# Minibinder replacements against a Cohnella MarR family regulator

The target was a MarR family DNA-binding transcriptional regulator from Cohnella.

Target sequence: MDLNDGAIGYLLSRAYFLHKKKATQLLEAFGITPEQYGILHQLNKQEGITQKALAELHGKDQTSIGKTLERLENKKLVIRKTDQVDRRAILLYLSSEGKALYEETFPVMQGLNGDLVDRITPEGNDQLTALLRKLNQALNS

Starting binder: ENFFSEEEALEIIELFKEVVEFLKEFFPGDEEPTELLEEFDEFLEELAKIRDIDPDEFFDDLRDLIVYFPYLVIELARFRRQ

Folding the sequences together gives this model.
């Protein structure tokens, strides 16, 4: 059985787990997980989006994102507001506490990214990034 | 959403820890297999931190880990045959 031509699948999974391990270690002091940080990061880039839009941007199902958002809301890091134009829409924003926590954690996570770029060189990072985007597009159906 | 109770999830993690300890006995002193097993063992420890902060993320991570673990074993088996 050709179980996998999946040297690439194995390598992607290993890289994912190694990165998540390191991100978890760095974020422990701040009391958030890497996925929670990812939501803070995305909302810092683009506030006033729906849960559906956020789920699409992260490539995760709405139920998983919804649970993470509920936890962030309970921590008073994210707030929900009714859209003034479409009253059925609930829009997501960072609270002032969420913005402050993001500002504290962003440099730590950028430091991790910088360490990775140094290890594979800037040229290697550009090539890897381009290939990963291409792969994501090919796998996104 | 969660296919496992919390108790079942903890039992699965203990099973993974036991399998890792068993696999380490097959690769004493080998740098690459030992490093891979240590990486996996360290991630199992990080799951405890994730569980304490966000149990829903913990279950997502455990599900991913169950899918990943057979590939780890296959890679170790390939290494031993060389």
């Amino acid at each position: 059985m050709d179980l996998n031509d999946g040297a690439i699948g194995y390598l992607l999974s290993r890289a994912y787990f190694l990165h998540k391990k390191k991100a978890t270690q760095l974020l422990e002091a701040f009391g958030i997980t890497p996925e929670q940080y990812g939501i803070l990061h995305q909302l810092n880039k683009q506030e006033g989006i729906t849960q559906k839009a956020l789920a699409e941007l992260h490539g995760k199902d709405q139920t998983s994102i919804g649970k993470t958002l509920e936890r962030l809301e309970n921590k008073k890091l994210v707030i929900r507001k009714t859209d003034q134009v479409d009253r059925r829409a609930i829009l997501l924003y960072l609270s002032s506490e969420g913005k402050a926590l993001y500002e504290e954690t962003f440099p730590v996570m950028q430091g991790l990214n910088g360490d990775l770029v140094d290890r594979i060189t800037p040229e290697g990072n550009d090539q890897l990034t381009a290939l990963l985007r291409k792969l994501n597009q090919a796998l996104n159906s | 959403e969660n296919f496992f109770s919390e108790e079942e999830a903890l039992e699965i993690i203990e099973l993974f820890k036991e399998v890792v300890e068993f696999l380490k006995e097959f690769f004493p002193g080998d740098e690459e297999p030992t490093e891979l097993l240590e990486e996996f063992d360290e991630f199992l420890e990080e799951l405890a931190k994730i569980r304490d902060i966000d149990p829903d993320e913990f279950f997502d991570d455990l599900r991913d880990l169950i899918v990943y673990f057979p590939y780890l074993v296959i890679e170790l088996a390939r290494f031993r045959r060389q």

All structures and binding changes described here were computed, not measured.

## Lysine in place of Glu39, arginine in place of Phe43

In the binder's second helix, Glu39 formed a salt bridge with target Arg14 and touched Leu18, while Phe43 lay against target Phe17, Lys20 and Lys21. Swapped into the starting design, the pair severely impaired predicted binding. No reliable pose emerged, probably because both replacements brought positive charge to an already basic surface.

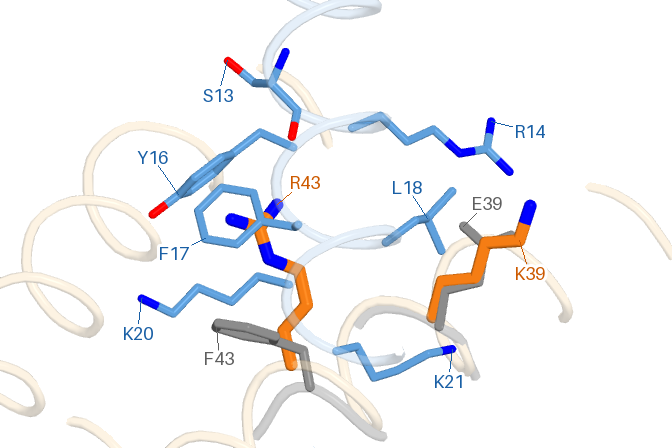
Lys39 and Arg43 overlaid on the earlier pose near target Arg14, Phe17 and Lys21, with old side chains gray, new ones orange and target residues blue. Each close-up shows one of several predicted models, with close polar atoms joined by dashes; the text counts only contacts that most of the models share.

## Arginine in place of Lys49, leucine in place of Ile53

Further along that helix, Lys49 touched target Thr24 and paired with Glu28, and Ile53 rested on the target's Gly31–Thr33 loop. These replacements were expected to weaken the complex greatly. The binder could not be placed confidently, leaving no contacts to explain why such conservative changes cost so much.

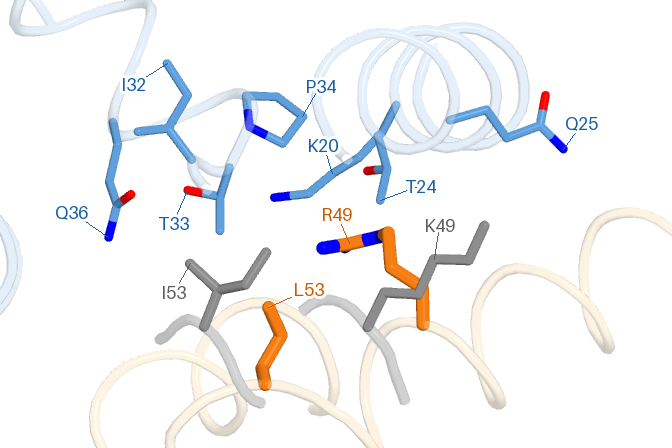
Arg49 and Leu53 overlaid on the earlier pose near target Thr24, Ile32 and Thr33.

## Glutamine in place of Glu57, tryptophan in place of Arg78

In the binder's third helix, Glu57 formed a salt bridge with target Lys20 and a hydrogen bond with Thr33, close to the like-charged Glu35. Binder Arg78 grazed target Asn4. What this variant did to predicted binding was reduce it sharply. Its pose was uncertain. Neutral glutamine cannot form the salt bridge, a plausible cause, although tryptophan may have contributed.

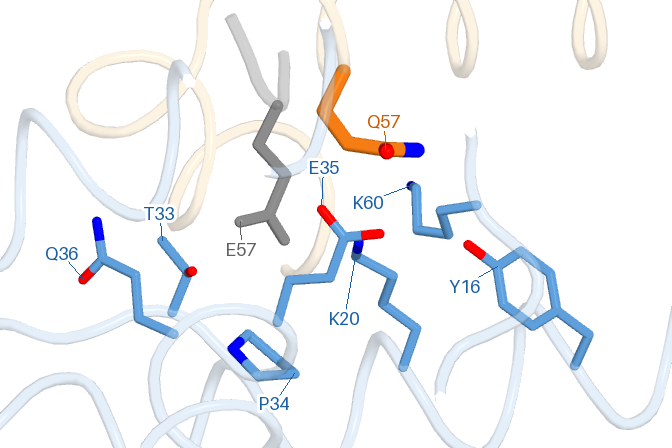
Gln57 overlaid on the earlier pose near target Lys20, Thr33 and Glu35.

## Leucine in place of Ile53, tyrosine in place of Glu75

Binder Ile53 sat on the target's Gly31–Thr33 loop, and Glu75, in the third helix, touched target Tyr10. Predicted binding was enhanced, and this variant became the current lead. Both new residues kept their predecessors' partners, while binder Ile50, Asp64 and Leu72 gained contacts with target Thr33, Phe17 and Tyr10, respectively. An aromatic neighbor may have suited Tyr10 better than a carboxylate, but neither replacement was tested alone.

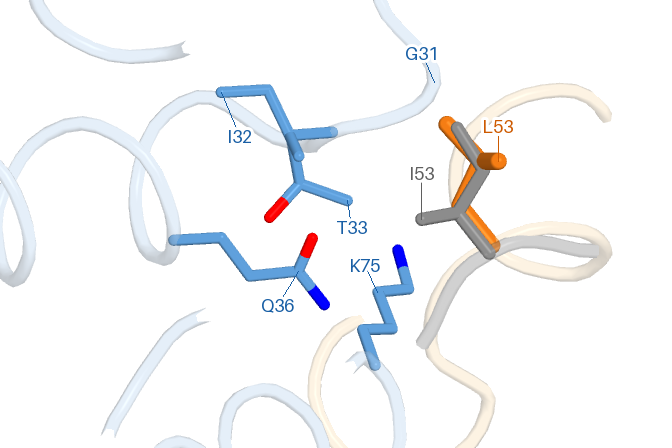
Leucine in place of Ile53, beside target Gly31, Ile32 and Thr33.

## Threonine in place of Glu46, methionine in place of Tyr71

Glu46, in the binder's second helix, touched target Lys21, and Tyr71, in the third, touched target Tyr10. The model gave reason to expect stronger binding, and both replacements joined the current lead. Thr46 met target Lys20, Lys21 and Thr24, while Met71 reached Gly9 as well as Tyr10. Binder Ile50 shifted from target Thr24 and Thr33 to Lys20. Compact threonine and flexible methionine perhaps allowed a closer fit.

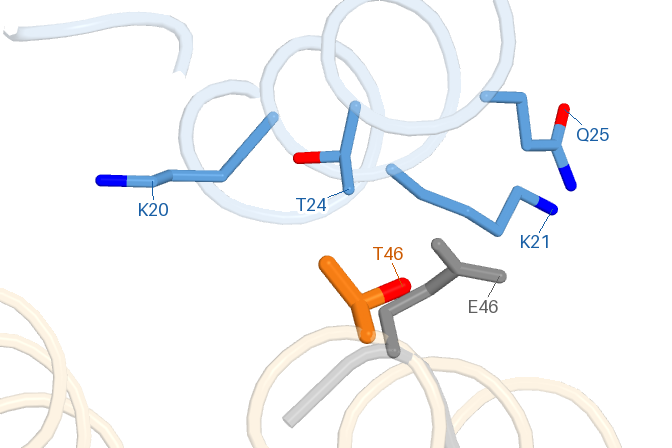
Threonine in place of Glu46, beside target Lys20, Lys21 and Thr24.

## Arginine in place of Lys49, phenylalanine in place of Tyr68

Binder Lys49 contacted target Thr24 and Glu28, while Tyr68, in the third helix, lay against target Tyr10, Ser13 and Arg14. Introducing the pair gave no real shift in predicted binding, so the current lead stayed. Arg49 left Thr24 but kept the Glu28 salt bridge, and Phe68 retained tyrosine's partners, suggesting that the ring mattered more than its hydroxyl.

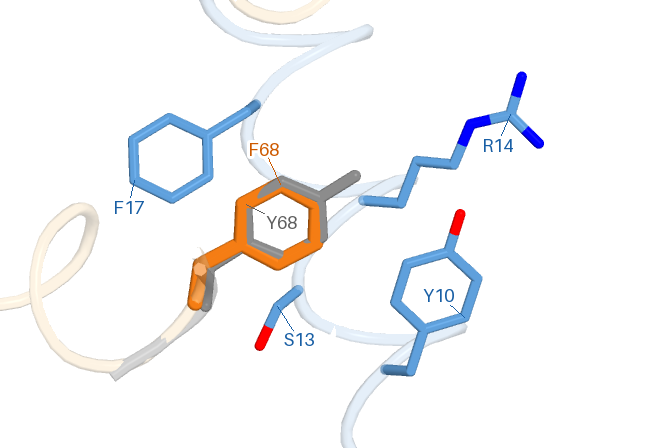
Phenylalanine in place of Tyr68, beside target Tyr10, Ser13 and Arg14.

## Proline in place of Glu57, lysine in place of Leu72

Binder Glu57 held target Lys20 and Thr33, and Leu72, in the same helix, leaned on target Tyr10. Swapped into the current lead, these replacements badly impaired predicted binding. No dependable pose resulted. Proline removed the carboxylate and could have disturbed the helix, while lysine put charge into a hydrophobic contact.

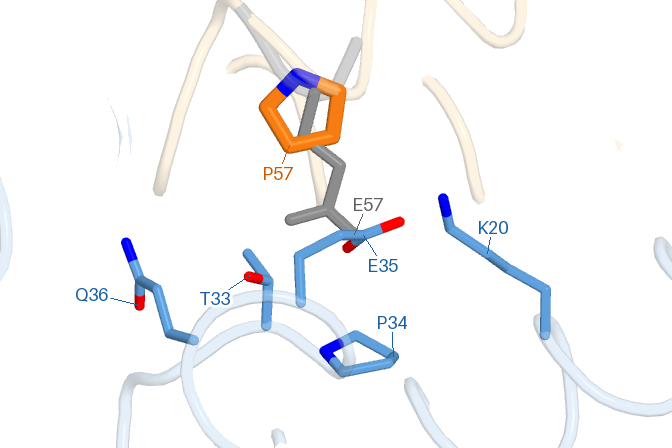
Proline in place of Glu57, near target Lys20, Thr33 and Glu35.

## Methionine in place of Phe43, tyrosine in place of Asp54

Binder Phe43 covered target Phe17 and Leu18. Asp54, in the loop before the third helix, hydrogen-bonded to target Gln36 and paired with Arg71. This step was expected to weaken the complex considerably. Met43 kept only Phe17. Tyr54 hydrogen-bonded to target Gln36, Lys75 and the Gly31 and Ile32 backbone, but lost Arg71. The additions apparently could not repay the lost salt bridge and hydrophobic coverage.

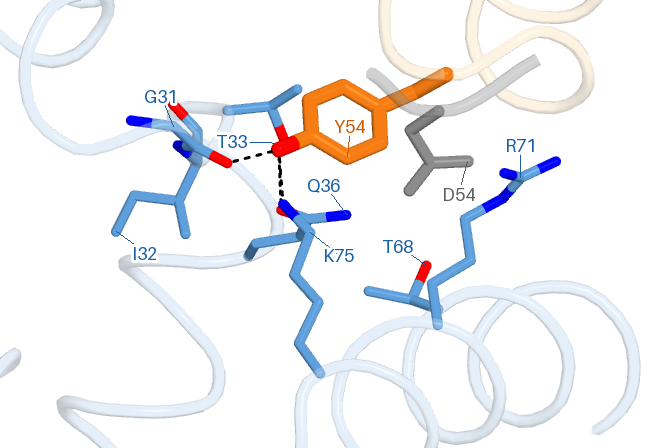
Tyrosine in place of Asp54, near target Gly31, Gln36, Arg71 and Lys75.

## Arginine in place of Lys49, glutamate in place of Asp64

Binder Lys49 touched target Thr24 and paired with Glu28, while Asp64, in the third helix, touched target Phe17. What the variant did to predicted binding was essentially nothing, and it was not kept. Arg49 again retained only the salt bridge, and Glu64 stayed on Phe17. Conserving both charges probably made the extra length tolerable.

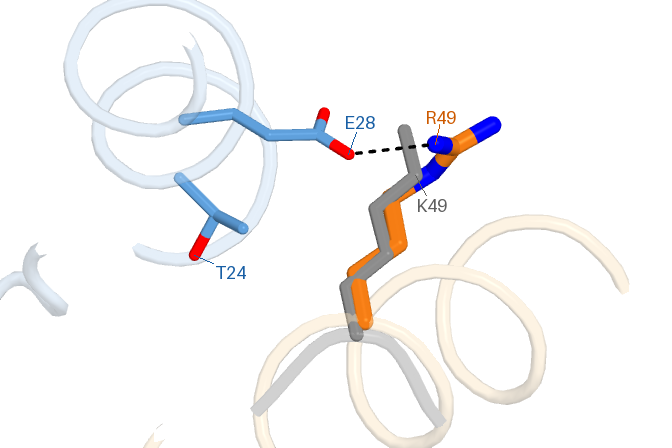
Arginine in place of Lys49, near target Thr24 and Glu28.

## Glutamine in place of Asp56, arginine in place of Glu57

Early in the binder's third helix, Asp56 formed salt bridges with target Lys67 and Arg71, and Glu57 with target Lys20. Predicted binding was greatly diminished, with no trustworthy pose. Neutralizing one acid and reversing the other probably spoiled the match to these basic residues.

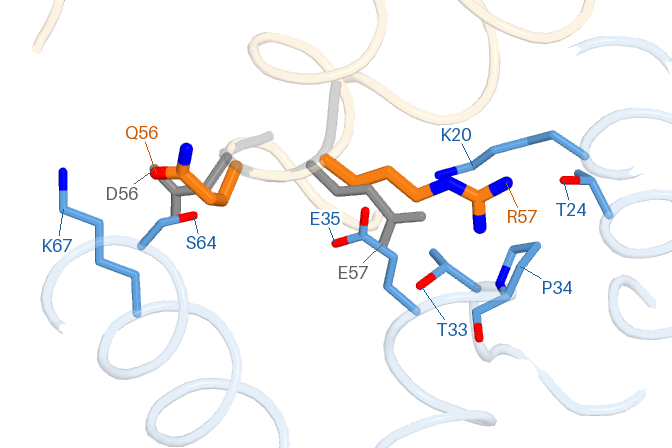
Gln56 and Arg57 overlaid on the earlier pose near target Lys20, Glu35 and Lys67.

## Glutamate in place of Phe43, arginine in place of Pro55

Binder Phe43 lay on target Phe17 and Leu18, and Pro55, opening the third helix, rested against target Arg71. There was reason to expect weaker binding than with the current lead. Glu43 lost Leu18, Arg55 only brushed Arg71, and binder Thr46 lost target Lys20 and Lys21. A carboxylate likely suited the hydrophobic patch poorly, and the two arginines may have repelled each other.

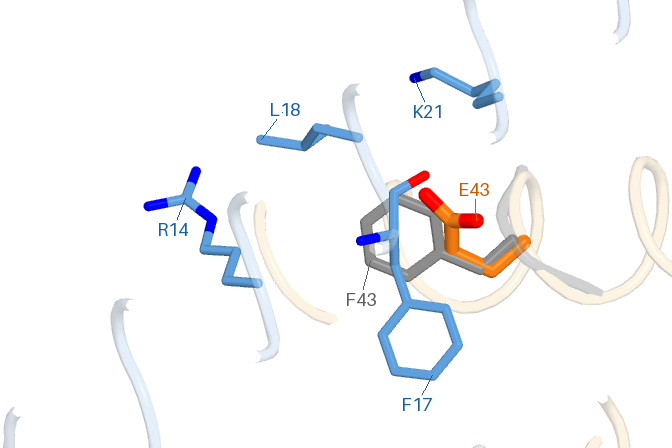
Glutamate in place of Phe43, near target Phe17, Leu18 and Lys21.

## Phenylalanine in place of Tyr68, alanine in place of Arg78

Binder Tyr68 contacted target Tyr10, Ser13 and Arg14, whereas Arg78 had no consistent partner. Introducing these replacements left predicted binding about level, and the current lead stood. Phe68 kept the old contacts and added target Phe17, while Ala78 made no steady contact. The hydroxyl again seemed dispensable, as did the arginine.

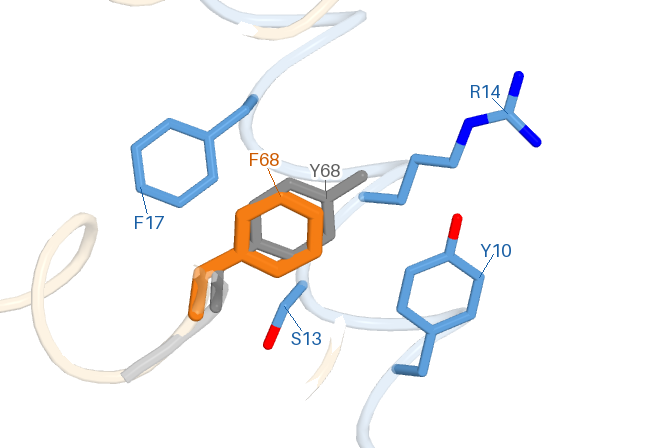
Phenylalanine in place of Tyr68, beside target Tyr10, Arg14 and Phe17.

## Isoleucine in place of Leu53, tyrosine in place of Met71

Binder Leu53 rested on the target's Gly31–Thr33 loop, and Met71 on target Gly9 and Tyr10. Swapped back in, the two original residues heavily impaired predicted binding, and no convincing pose was found. At least one of leucine and methionine evidently mattered in the current lead, though contacts could not show why, since the starting design had accommodated both originals.

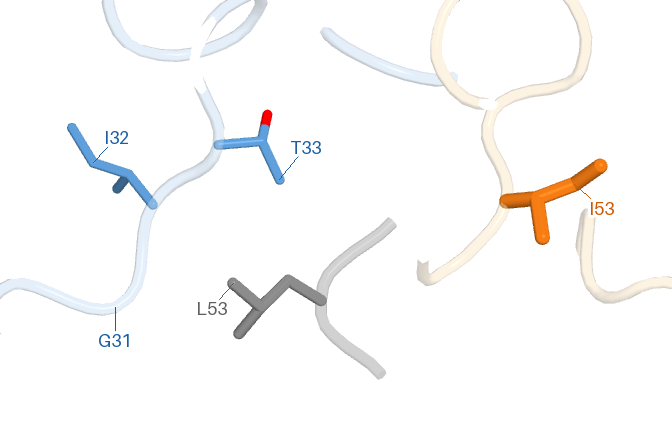
Ile53 overlaid on the earlier pose near target Gly31, Ile32 and Thr33.

## Arginine in place of Glu39, histidine in place of Asp60

Binder Glu39 paired with target Arg14 and touched Leu18. Asp60, in the third helix, paired with target Lys60 but sat near Glu35. The replacements were expected to weaken the complex substantially. Arg39 kept Leu18 but approached the like-charged target Lys21, and His60 touched only target Ser64. Losing both salt bridges probably outweighed any relief from Glu35.

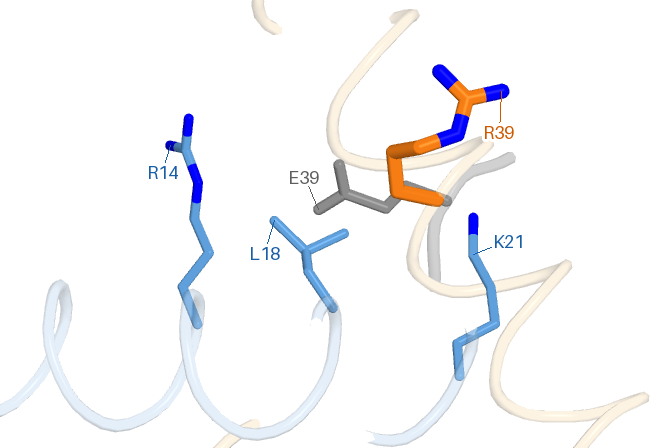
Arginine in place of Glu39, near target Arg14, Leu18 and Lys21.

## Alanine in place of Pro33, glutamate in place of Asp64

Pro33, in the binder's second helix, had no lasting target contact, and Asp64 touched target Phe17. The variant did almost nothing to predicted binding and was set aside. Ala33 remained off the interface and Glu64 kept Phe17, suggesting again that either acid served at position 64.

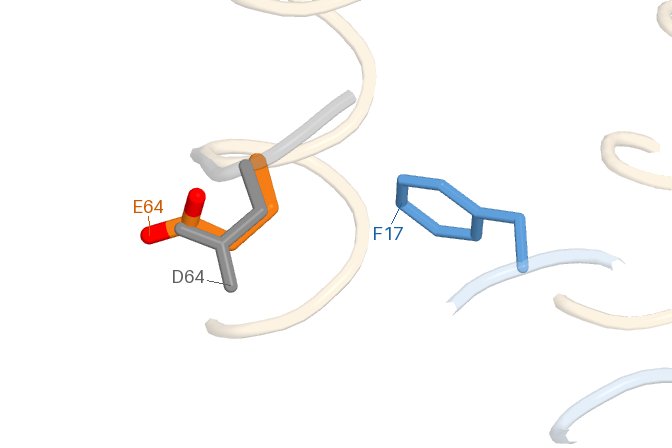
Glutamate in place of Asp64, beside target Phe17.

## Tryptophan in place of Leu47, asparagine in place of Asp56

Leu47, in the binder's second helix, skimmed target Phe17, while Asp56 paired with target Lys67 and Arg71. Predicted binding was steeply diminished. Trp47 found no steady partner, and Asn56 touched Lys67 without either salt bridge. Because asparagine resembles aspartate in shape, the missing charge was a likely factor, though tryptophan's bulk could also have hurt.

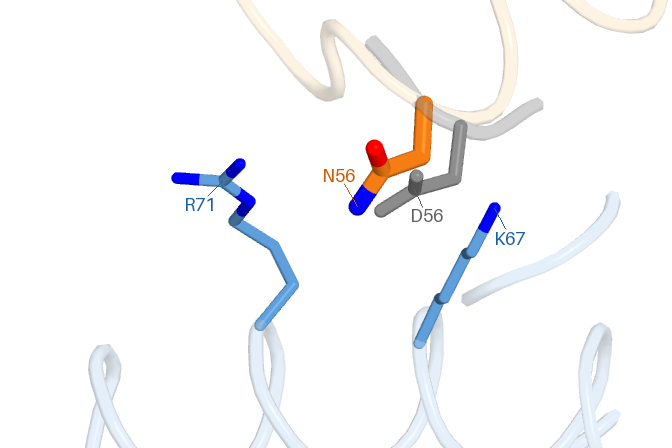
Asparagine in place of Asp56, near target Lys67 and Arg71.

## Phenylalanine in place of Leu47, leucine in place of Asp64

Binder Leu47 only grazed target Phe17, which Asp64 also touched. There was reason to expect this pair to make binding weaker. Both new residues contacted Phe17, and Leu64 added target Tyr16, but binder Thr46 and Asp61 no longer packed against target Lys20. The added bulk may have unsettled that neighboring fit.

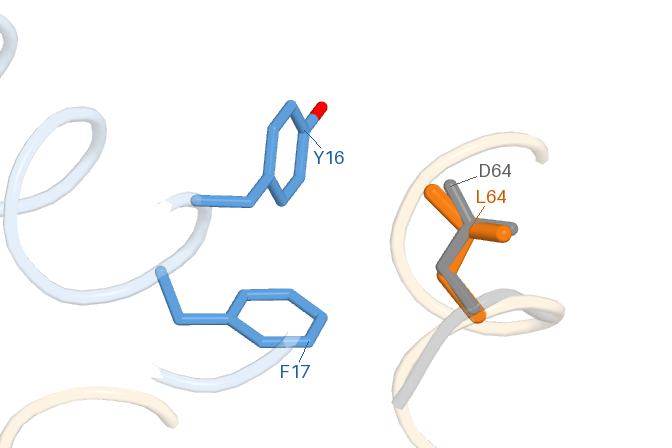
Leucine in place of Asp64, beside target Tyr16 and Phe17.

## Phenylalanine in place of Leu47, isoleucine in place of Leu72

Binder Leu47 lay just within reach of target Phe17, and Leu72 pressed against target Tyr10. Introducing the pair brought a large decline in predicted binding. Phe47 made no steady contact this time, and Ile72 scarcely reached Tyr10. Isoleucine's earlier branching may have fitted poorly, and the ring at 47 may have displaced its neighbors, whose contacts shifted.

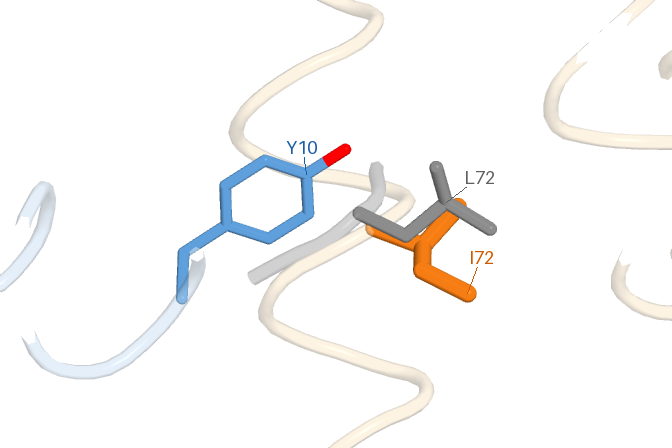
Isoleucine in place of Leu72, near target Tyr10.

## Tyrosine in place of Glu57, proline in place of Asp61

Binder Glu57 and Asp61, a helical turn apart, both paired with target Lys20 and hydrogen-bonded to target Thr33 and Tyr16, respectively. Swapped into the current lead, the replacements drastically impaired predicted binding. Tyr57 hydrogen-bonded to target Glu35 and Lys60, while Pro61 merely brushed target Phe17. Lys20 had lost both acidic partners, and proline probably strained the helix.

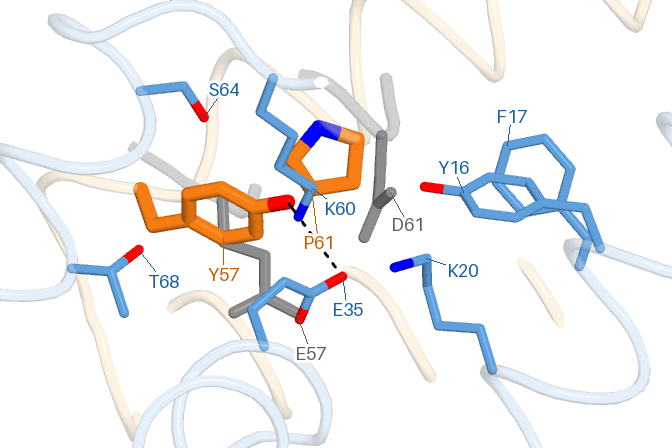
Tyr57 and Pro61 near target Tyr16, Lys20, Glu35 and Lys60.

## The final design and what the predictions favored

The best design carried threonine in place of Glu46, leucine in place of Ile53, methionine in place of Tyr71 and tyrosine in place of Glu75. It was predicted to bind far better than the start, with a confidently modelled interface.

Final binder: ENFFSEEEALEIIELFKEVVEFLKEFFPGDEEPTELLEEFDEFLETLAKIRDLDPDEFFDDLRDLIVYFPMLVIYLARFRRQ

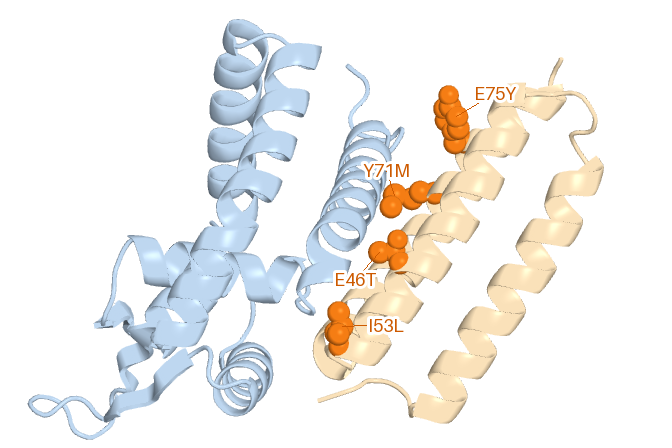
The final complex, with the target pale blue, the binder pale orange and side chains differing from the start as orange spheres.

The predictions favored acids facing the target's basic residues: binder Glu39 at Arg14, Asp54 at Arg71, Asp56 at Lys67 and Arg71, Glu57 and Asp61 at Lys20, and Asp60 at Lys60. Binder position 49 instead suited a positive charge opposite target Glu28.

For packing, they favored binder Phe43 on target Phe17 and Leu18, compact Thr46 against Lys20, Lys21 and Thr24, and Leu53 on the Gly31–Thr33 loop. Target Tyr10 was best served by an aromatic ring at binder position 68, together with Met71, Leu72 and Tyr75. Position 64 accepted either acid, and positions 33 and 78 tolerated alanine.

The predictions disfavored neutralizing or reversing the salt-bridging acids, placing charge at binder positions 43, 55 or 72, adding aromatic bulk at 47, and putting proline at 57 or 61. Since replacements always came in pairs, each single-position preference remained an inference.